The target is the acyl carrier protein from Dysgonomonas.

Target sequence: MENKIEDLKRFILDRLCKEEFDIDFSFNVGIEKDLGFYGDEAAELIYYYGKKFEVDTSSFNFKIYFTPEEIIIYLLRKILPCLNPKKKELTIGDLVAGIKAGRLDEEVINASKEIESI

Starting minibinder: SSPAEEAARRAYYKAQRAFIRILHKFSDFAAKNGDKEKVKAFLESQIKKLEASKNKAEKRSKVEYEAYKKFLGLLNELLALLN

This is the structural model for those sequences.
């Protein structure tokens, strides 16, 4: 498992530029919030993550974890929280849980989040 | 795809990731602060940081430079909504 965690960190680092090499990769790091993966780039990340780590991502609910490409709607919703739909944060810890389970779906992610809250 | 096409994609995504991180920092700051002037000042400081990144990119990568210009336009639209 430790080898796979290091492989995941390297996979992410390979997709970043050198100016971003100082990013902390603790389990609490958010894929979009902290690392900035968004839209098509985030979709590619999830696709290649599934390929590399043999994780079934077919049931992954992309829309609740990543901001839609209609960025103006996103900006308005973040400024006006009363209008903001609920969005979940995808973290490095969630991706690790996906590797352990061999799939990335709401069951695996919810279990991962409950462990993080304890 | 060619090495030039891949370099262009990486340059665009680099700028996009910087923009997305700014949006989340702004969102977190605005959620914790009710003072409109502090929120505007924070966004202005983030815009200045991205302008610096754009200026550094001008001679290095046309794709990166143009992406920063695009994202700065969106941040300035957001800033205008705070008035």
């Amino acid at each position: 498992m430790e080898n796979k965690i290091e492989d995941l960190k390297r996979f992410i680092l390979d997709r970043l530029c050198k100016e971003e090499f100082d990013i902390d990769f603790s389990f609490n790091v958010g894929i979009e919030k902290d690392l900035g993966f968004y839209g098509d780039e985030a979709a590619e990340l999830i696709y290649y993550y599934g390929k590399k780590f043999e994780v079934d991502t077919s049931s992954f609910n992309f829309k609740i974890y990543f901001t839609p490409e209609e960025i103006i709607i996103y900006l308005l919703r973040k400024i006006l929280p009363c209008l903001n739909p609920k969005k979940k944060e995808l973290t490095i810890g969630d991706l690790v849980a996906g590797i352990k389970a061999g799939r990335l779906d709401e069951e695996v992610i919810n279990a991962s989040k409950e462990i993080e809250s304890i | 795809s060619s090495p030039a096409e891949e370099a262009a994609r990486r340059a665009y995504y680099k700028a996009q990731r910087a923009f997305i991180r700014i949006l989340h920092k702004f969102s977190d700051f605005a959620a914790k602060n009710g003072d409109k002037e502090k929120v505007k000042a924070f966004l202005e400081s983030q815009i200045k940081k991205l302008e610096a990144s754009k200026n550094k990119a001008e001679k290095r990568s046309k794709v990166e430079y143009e992406a920063y210009k695009k994202f700065l336009g969106l941040l300035n639209e957001l800033l205008a909504l705070l008035n």

Every structure and every effect on binding described here was computed, not measured.

In round 1, the R17A variant's predicted recognition of the target was far poorer than that of the parent, the best design so far. Arg17, on the binder's first helix, had formed salt bridges with target Glu20 and Glu41 and packed against Leu16, Gly36 and Phe37. Alanine has neither the charge nor the reach for this, and the variant could not be placed reliably on the target.

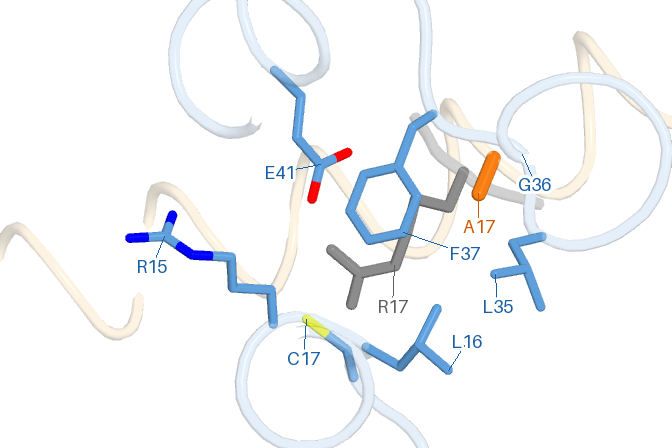
R17A near target Leu16, Phe37 and Glu41, with the old side chain gray, the new one orange and target residues blue. Only one of the repeated predictions is pictured each time, with dashes for its possible hydrogen bonds; the text follows the consensus of the predictions, so the two can differ.

Round 2 introduced R21K and brought a decline in predicted binding. Binder Arg21 had paired with target Glu20 and hydrogen-bonded to the Leu35 backbone. Lysine still lay against Asp34 and Leu35, and added Gly36, but made neither polar contact. Binder Gln16 also lost its hydrogen bond to the target's Tyr38 backbone. Arginine's broad guanidinium group probably serves two partners more easily than a single amine can.

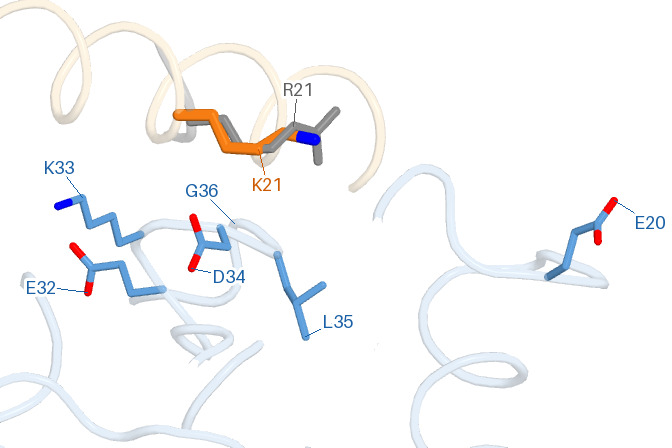
R21K beside target Glu20, Asp34 and Leu35.

With R9K in place in round 3, the binder was predicted to underperform the parent. Lysine kept the first-helix salt bridge to target Glu44. Elsewhere, binder Phe19 gained contact with target Ile72, while Gln16 lost its backbone hydrogen bond. A small shift in the pose may be responsible, since the local contact does not explain the decline.

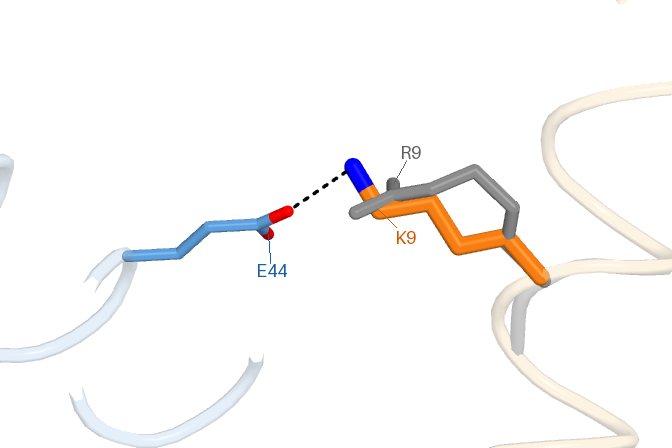
R9K beside target Glu44.

In round 4, the modelled interaction between the target and the R17Y variant suffered badly, and no dependable pose emerged. Tyrosine is large but cannot form arginine's salt bridges with target Glu20 and Glu41. Together with the alanine result, this suggested that bulk alone could not satisfy this acidic site.

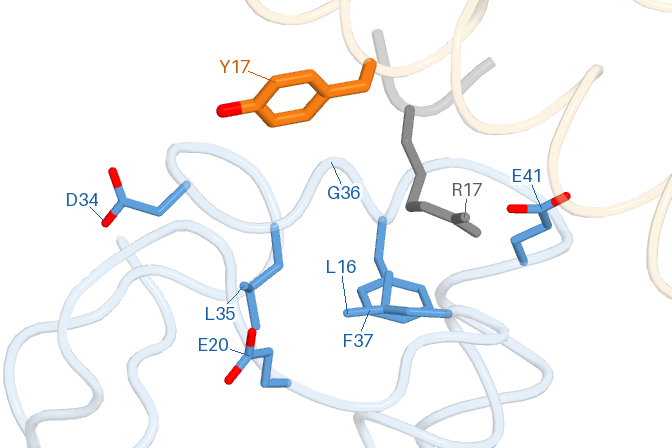
R17Y among target Glu20, Phe37 and Glu41.

In round 5, predicted recognition by the I20V variant was about equal to the parent's. Valine touched the same target residues as the first-helix isoleucine it replaced: Glu32, Gly36 and Tyr38. The extra carbon apparently added little, and Ile20 stayed.

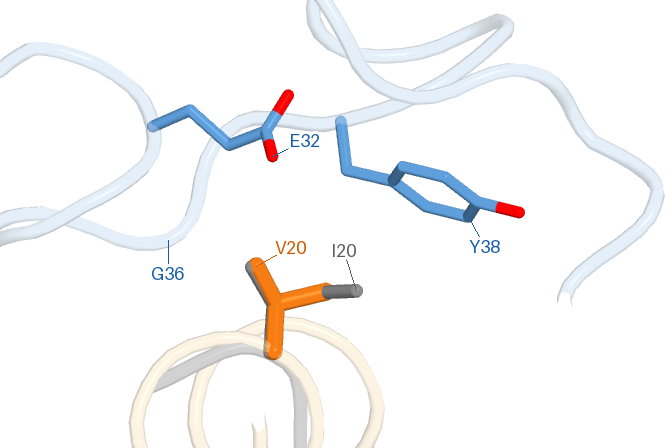
I20V beside target Glu32, Gly36 and Tyr38.

Round 6 introduced I20L, and predicted binding fell steeply, leaving no trustworthy pose. Leucine is as large as isoleucine but branches one carbon farther from the backbone. That shape may fit poorly against target Gly36 and Tyr38, a reminder that similar hydrophobic residues are not always interchangeable.

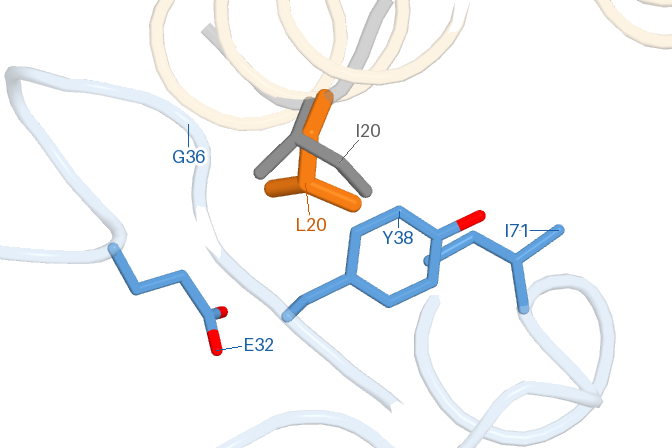
I20L near target Gly36, Tyr38 and Ile71.

With R17Y, H24L and S27Q together in round 7, the binder was predicted to fall far short of the parent, and its placement was uncertain. Binder His24 had hydrogen-bonded to target Glu32, which a leucine side chain cannot do, while Ser27 had no consistent partner. R17Y alone had already been very damaging, so the other two mutations could not be judged.

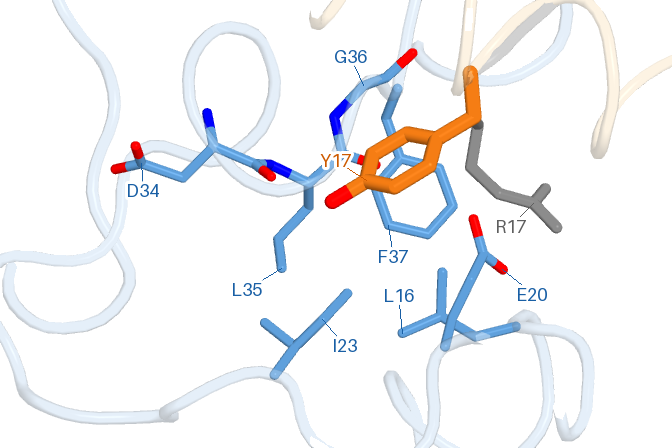
R17Y, with the variant overlaid on the parent's pose, near target Glu20, Leu35 and Phe37.

In round 8, the modelled interaction with the Q16R variant suffered. Binder Gln16, on the first helix, had rested on target Tyr38 and hydrogen-bonded to its backbone. Arginine kept both contacts and added another hydrogen bond to Tyr38 and salt bridges to Glu41 and Glu69, while binder Phe19 reached Ile72. These gains do not explain the decline, though confining a long, charged side chain may have cost more than it returned.

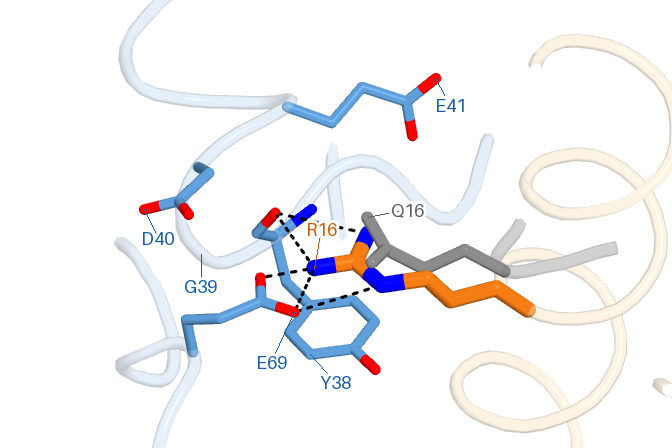
Q16R among target Tyr38, Glu41 and Glu69.

In round 9, predicted recognition by the A67G variant was poorer than the parent's. Neither residue at this third-helix position touched the target consistently. Binder Lys14 and Phe19 gained packing on target Glu19 and Ile72, respectively, but Gln16 lost its backbone hydrogen bond. Glycine tends to destabilize helices, so the effect may have come through the binder's fold.

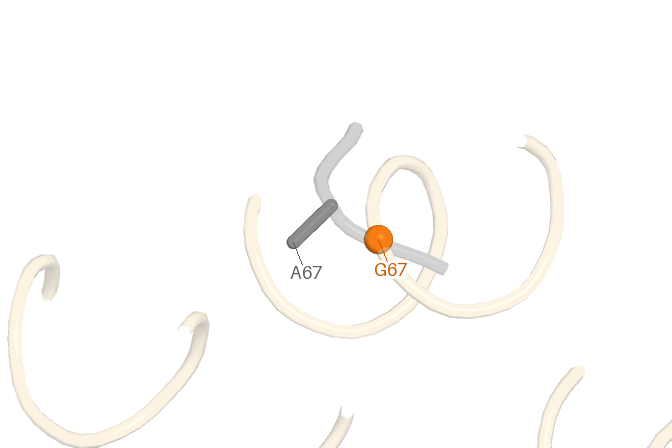
A67G, with no target residue close enough to be drawn.

Round 10 introduced L81K and improved predicted binding. Leu81, near the end of the binder's third helix, had only grazed target Leu76, whereas lysine packed against Ile79. Its long, flexible chain may have reached that hydrophobic surface while leaving the charge in water. This variant became the parent.

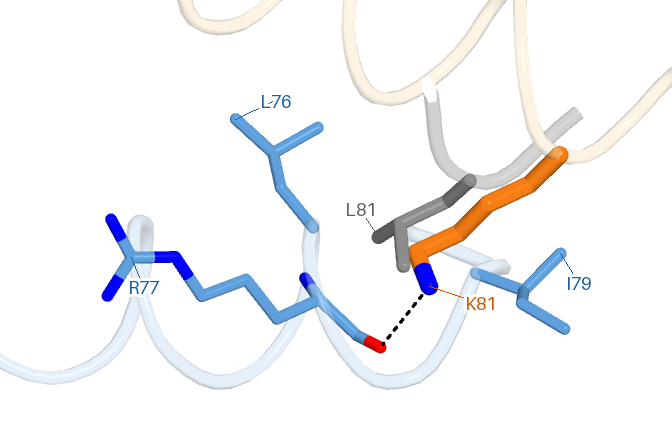
L81K near target Leu76, Arg77 and Ile79.

With Q16M, R21M and D28A in round 11, the binder was predicted to underperform the parent by a wide margin and had no reliable pose. In the parent, Gln16 packed on target Tyr38, Arg21 bonded to Glu20 and the Leu35 backbone, and Asp28 formed a salt bridge with Lys33. Stripping three polar groups from the first helix probably cost too much, but their individual shares could not be separated.

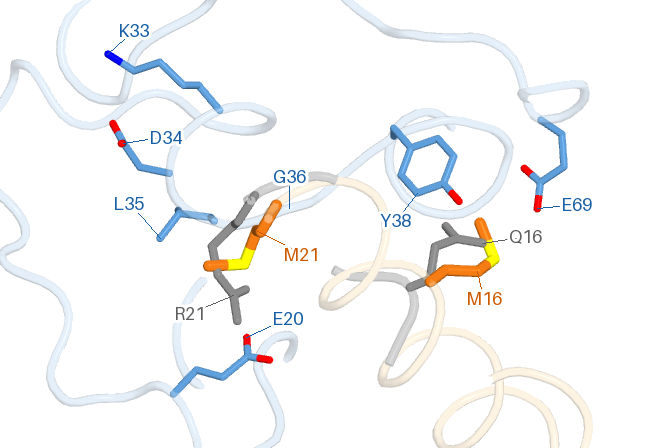
R21M and Q16M near target Glu20, Leu35 and Tyr38.

In round 12, the modelled interaction with the variant carrying I20M, S27W and L74K benefited. Met20 kept isoleucine's contacts and extended to target Thr67, perhaps because an unbranched chain can bend where leucine cannot. Trp27 packed on target Leu83, where serine had lacked a steady partner. On the third helix, Leu74 had packed on target Leu76, but Lys74 merely brushed Ile72. No single mutation could be credited, and all three passed into the new parent.

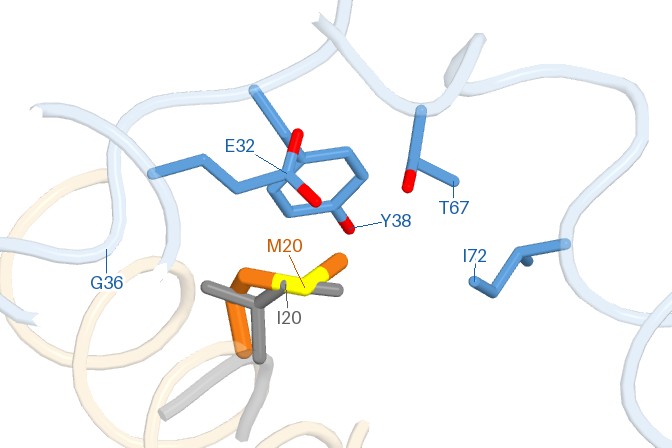
I20M among target Glu32, Gly36, Tyr38 and Thr67.

In round 13, predicted recognition by the variant with Y13F, R17G and E77N was far poorer than the parent's, with no credible pose. Binder Tyr13 had packed on target Glu41, and Glu77 had no regular contact. Glycine removed Arg17's salt bridges and packing, along with its hydrogen bond to the target's Arg15 backbone. The earlier replacements of Arg17 made this the likeliest cause, although it was not isolated.

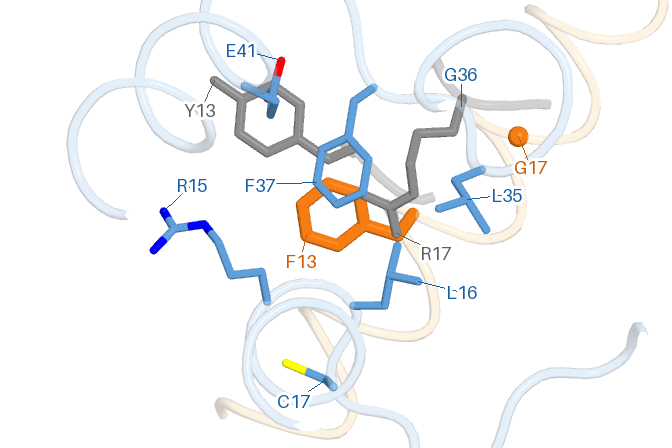
R17G and Y13F near target Arg15, Leu16 and Glu41.

Round 14 introduced F26L and produced a large drop in predicted binding. Binder Phe26 had touched target Ile79 in the starting design, but neither it nor leucine made a steady contact here, so the contacts leave the result unexplained. The ring may have supported the binder's fold or the neighboring Trp27.

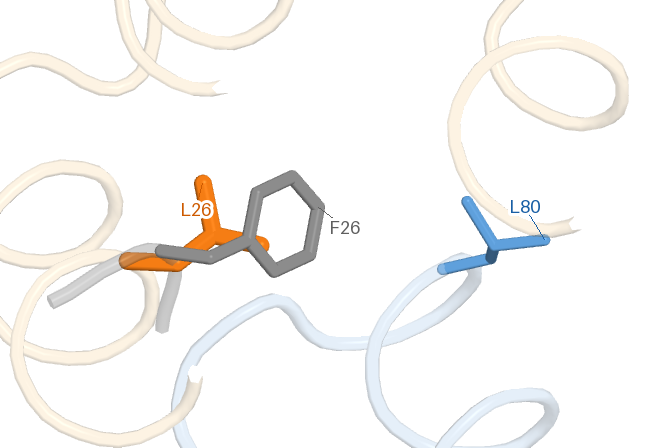
F26L near target Leu80.

With K74L in round 15, the binder was predicted to outperform the parent. The restored leucine packed against target Ile72, which lysine had hardly reached, and binder Trp27 gained a hydrogen bond to the target's Pro81 backbone. An uncharged side chain probably suited this hydrophobic patch better. The reversal also implied that the gain in round 12 had come from Met20, Trp27 or both. This variant became the parent.

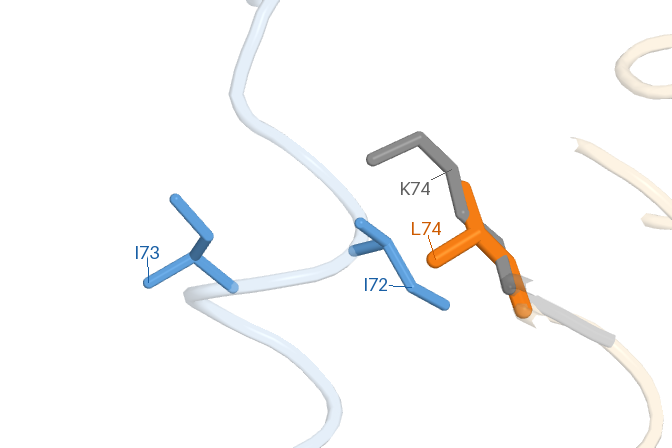
K74L beside target Ile72 and Ile73.

In round 16, the modelled interaction with the L74Y variant was essentially unaffected. Tyrosine spread from target Ile72 onto Ile73 and Leu76. Binder Glu77 and Lys81 gained a salt bridge and a backbone hydrogen bond, respectively, with target Arg77, but gave up contacts with Leu76, and Met20 left Thr67. The gains and losses seemed to cancel, and Leu74 stayed.

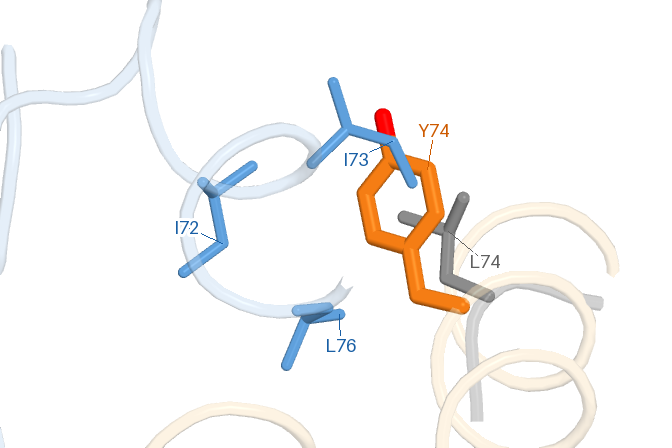
L74Y beside target Ile72, Ile73 and Leu76.

In round 17, predicted recognition by the Q16L variant was far poorer than the parent's. Leucine packed on target Tyr38 just as glutamine had in this parent. Farther away, binder Trp27 lost target Leu75, Glu77 lost Leu76, and Leu74 slid from Ile72 to Ile73 and Leu76. The mutation may have shifted the whole binder, though the local contact did not show why.

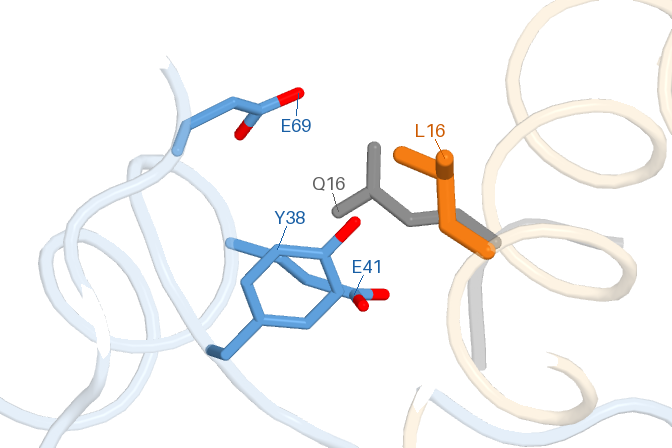
Q16L near target Tyr38, Glu41 and Glu69.

The best design overall came from round 15. It carried I20M, S27W and L81K and was predicted to bind far better than the starting design, with a confidently modelled interface.

Final minibinder: SSPAEEAARRAYYKAQRAFMRILHKFWDFAAKNGDKEKVKAFLESQIKKLEASKNKAEKRSKVEYEAYKKFLGLLNELLAKLN

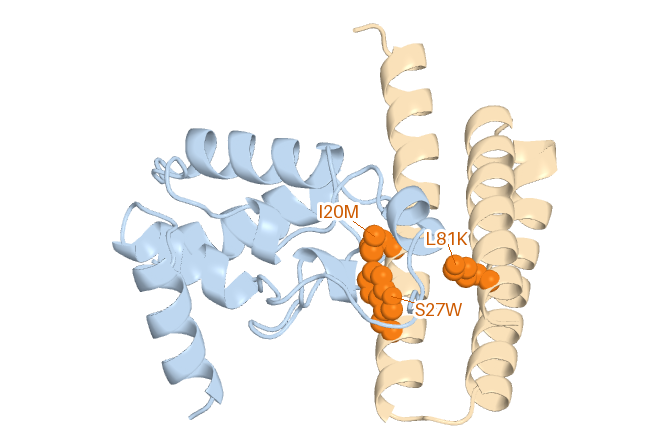
The final complex, with the target pale blue, the binder pale orange and the side chains changed from the start as orange spheres.

For this target, the predictions favor a first helix that presents arginines to acidic residues: binder Arg17 to Glu20 and Glu41, Arg21 to Glu20 and the Leu35 backbone, and Arg9 to Glu44. They also favor glutamine at binder position 16, against Tyr38. Position 20 accepted isoleucine, valine or, alongside other mutations, methionine. Binder His24 and Asp28 supplied polar partners for target Glu32 and Lys33, though neither was tested alone.

On the target's hydrophobic stretch from Ile71 to Pro85, the predictions favor large side chains. In the final model, binder Phe26 lay on Pro81 and Cys82, and Trp27 spanned Ile71, Leu75 and the loop from Pro81 to Pro85. Binder position 74 did best with leucine or tyrosine against Ile72, and Lys81 packed on Leu76 and Pro81 while hydrogen-bonding to the Leu76 backbone.

The predictions argue against replacing Arg17, substituting lysine at binder positions 9, 21 or 74, placing leucine at 16, 20 or 26, and putting glycine at 67. Nor do they reward extra contacts automatically, as arginine at 16 and tyrosine at 74 showed.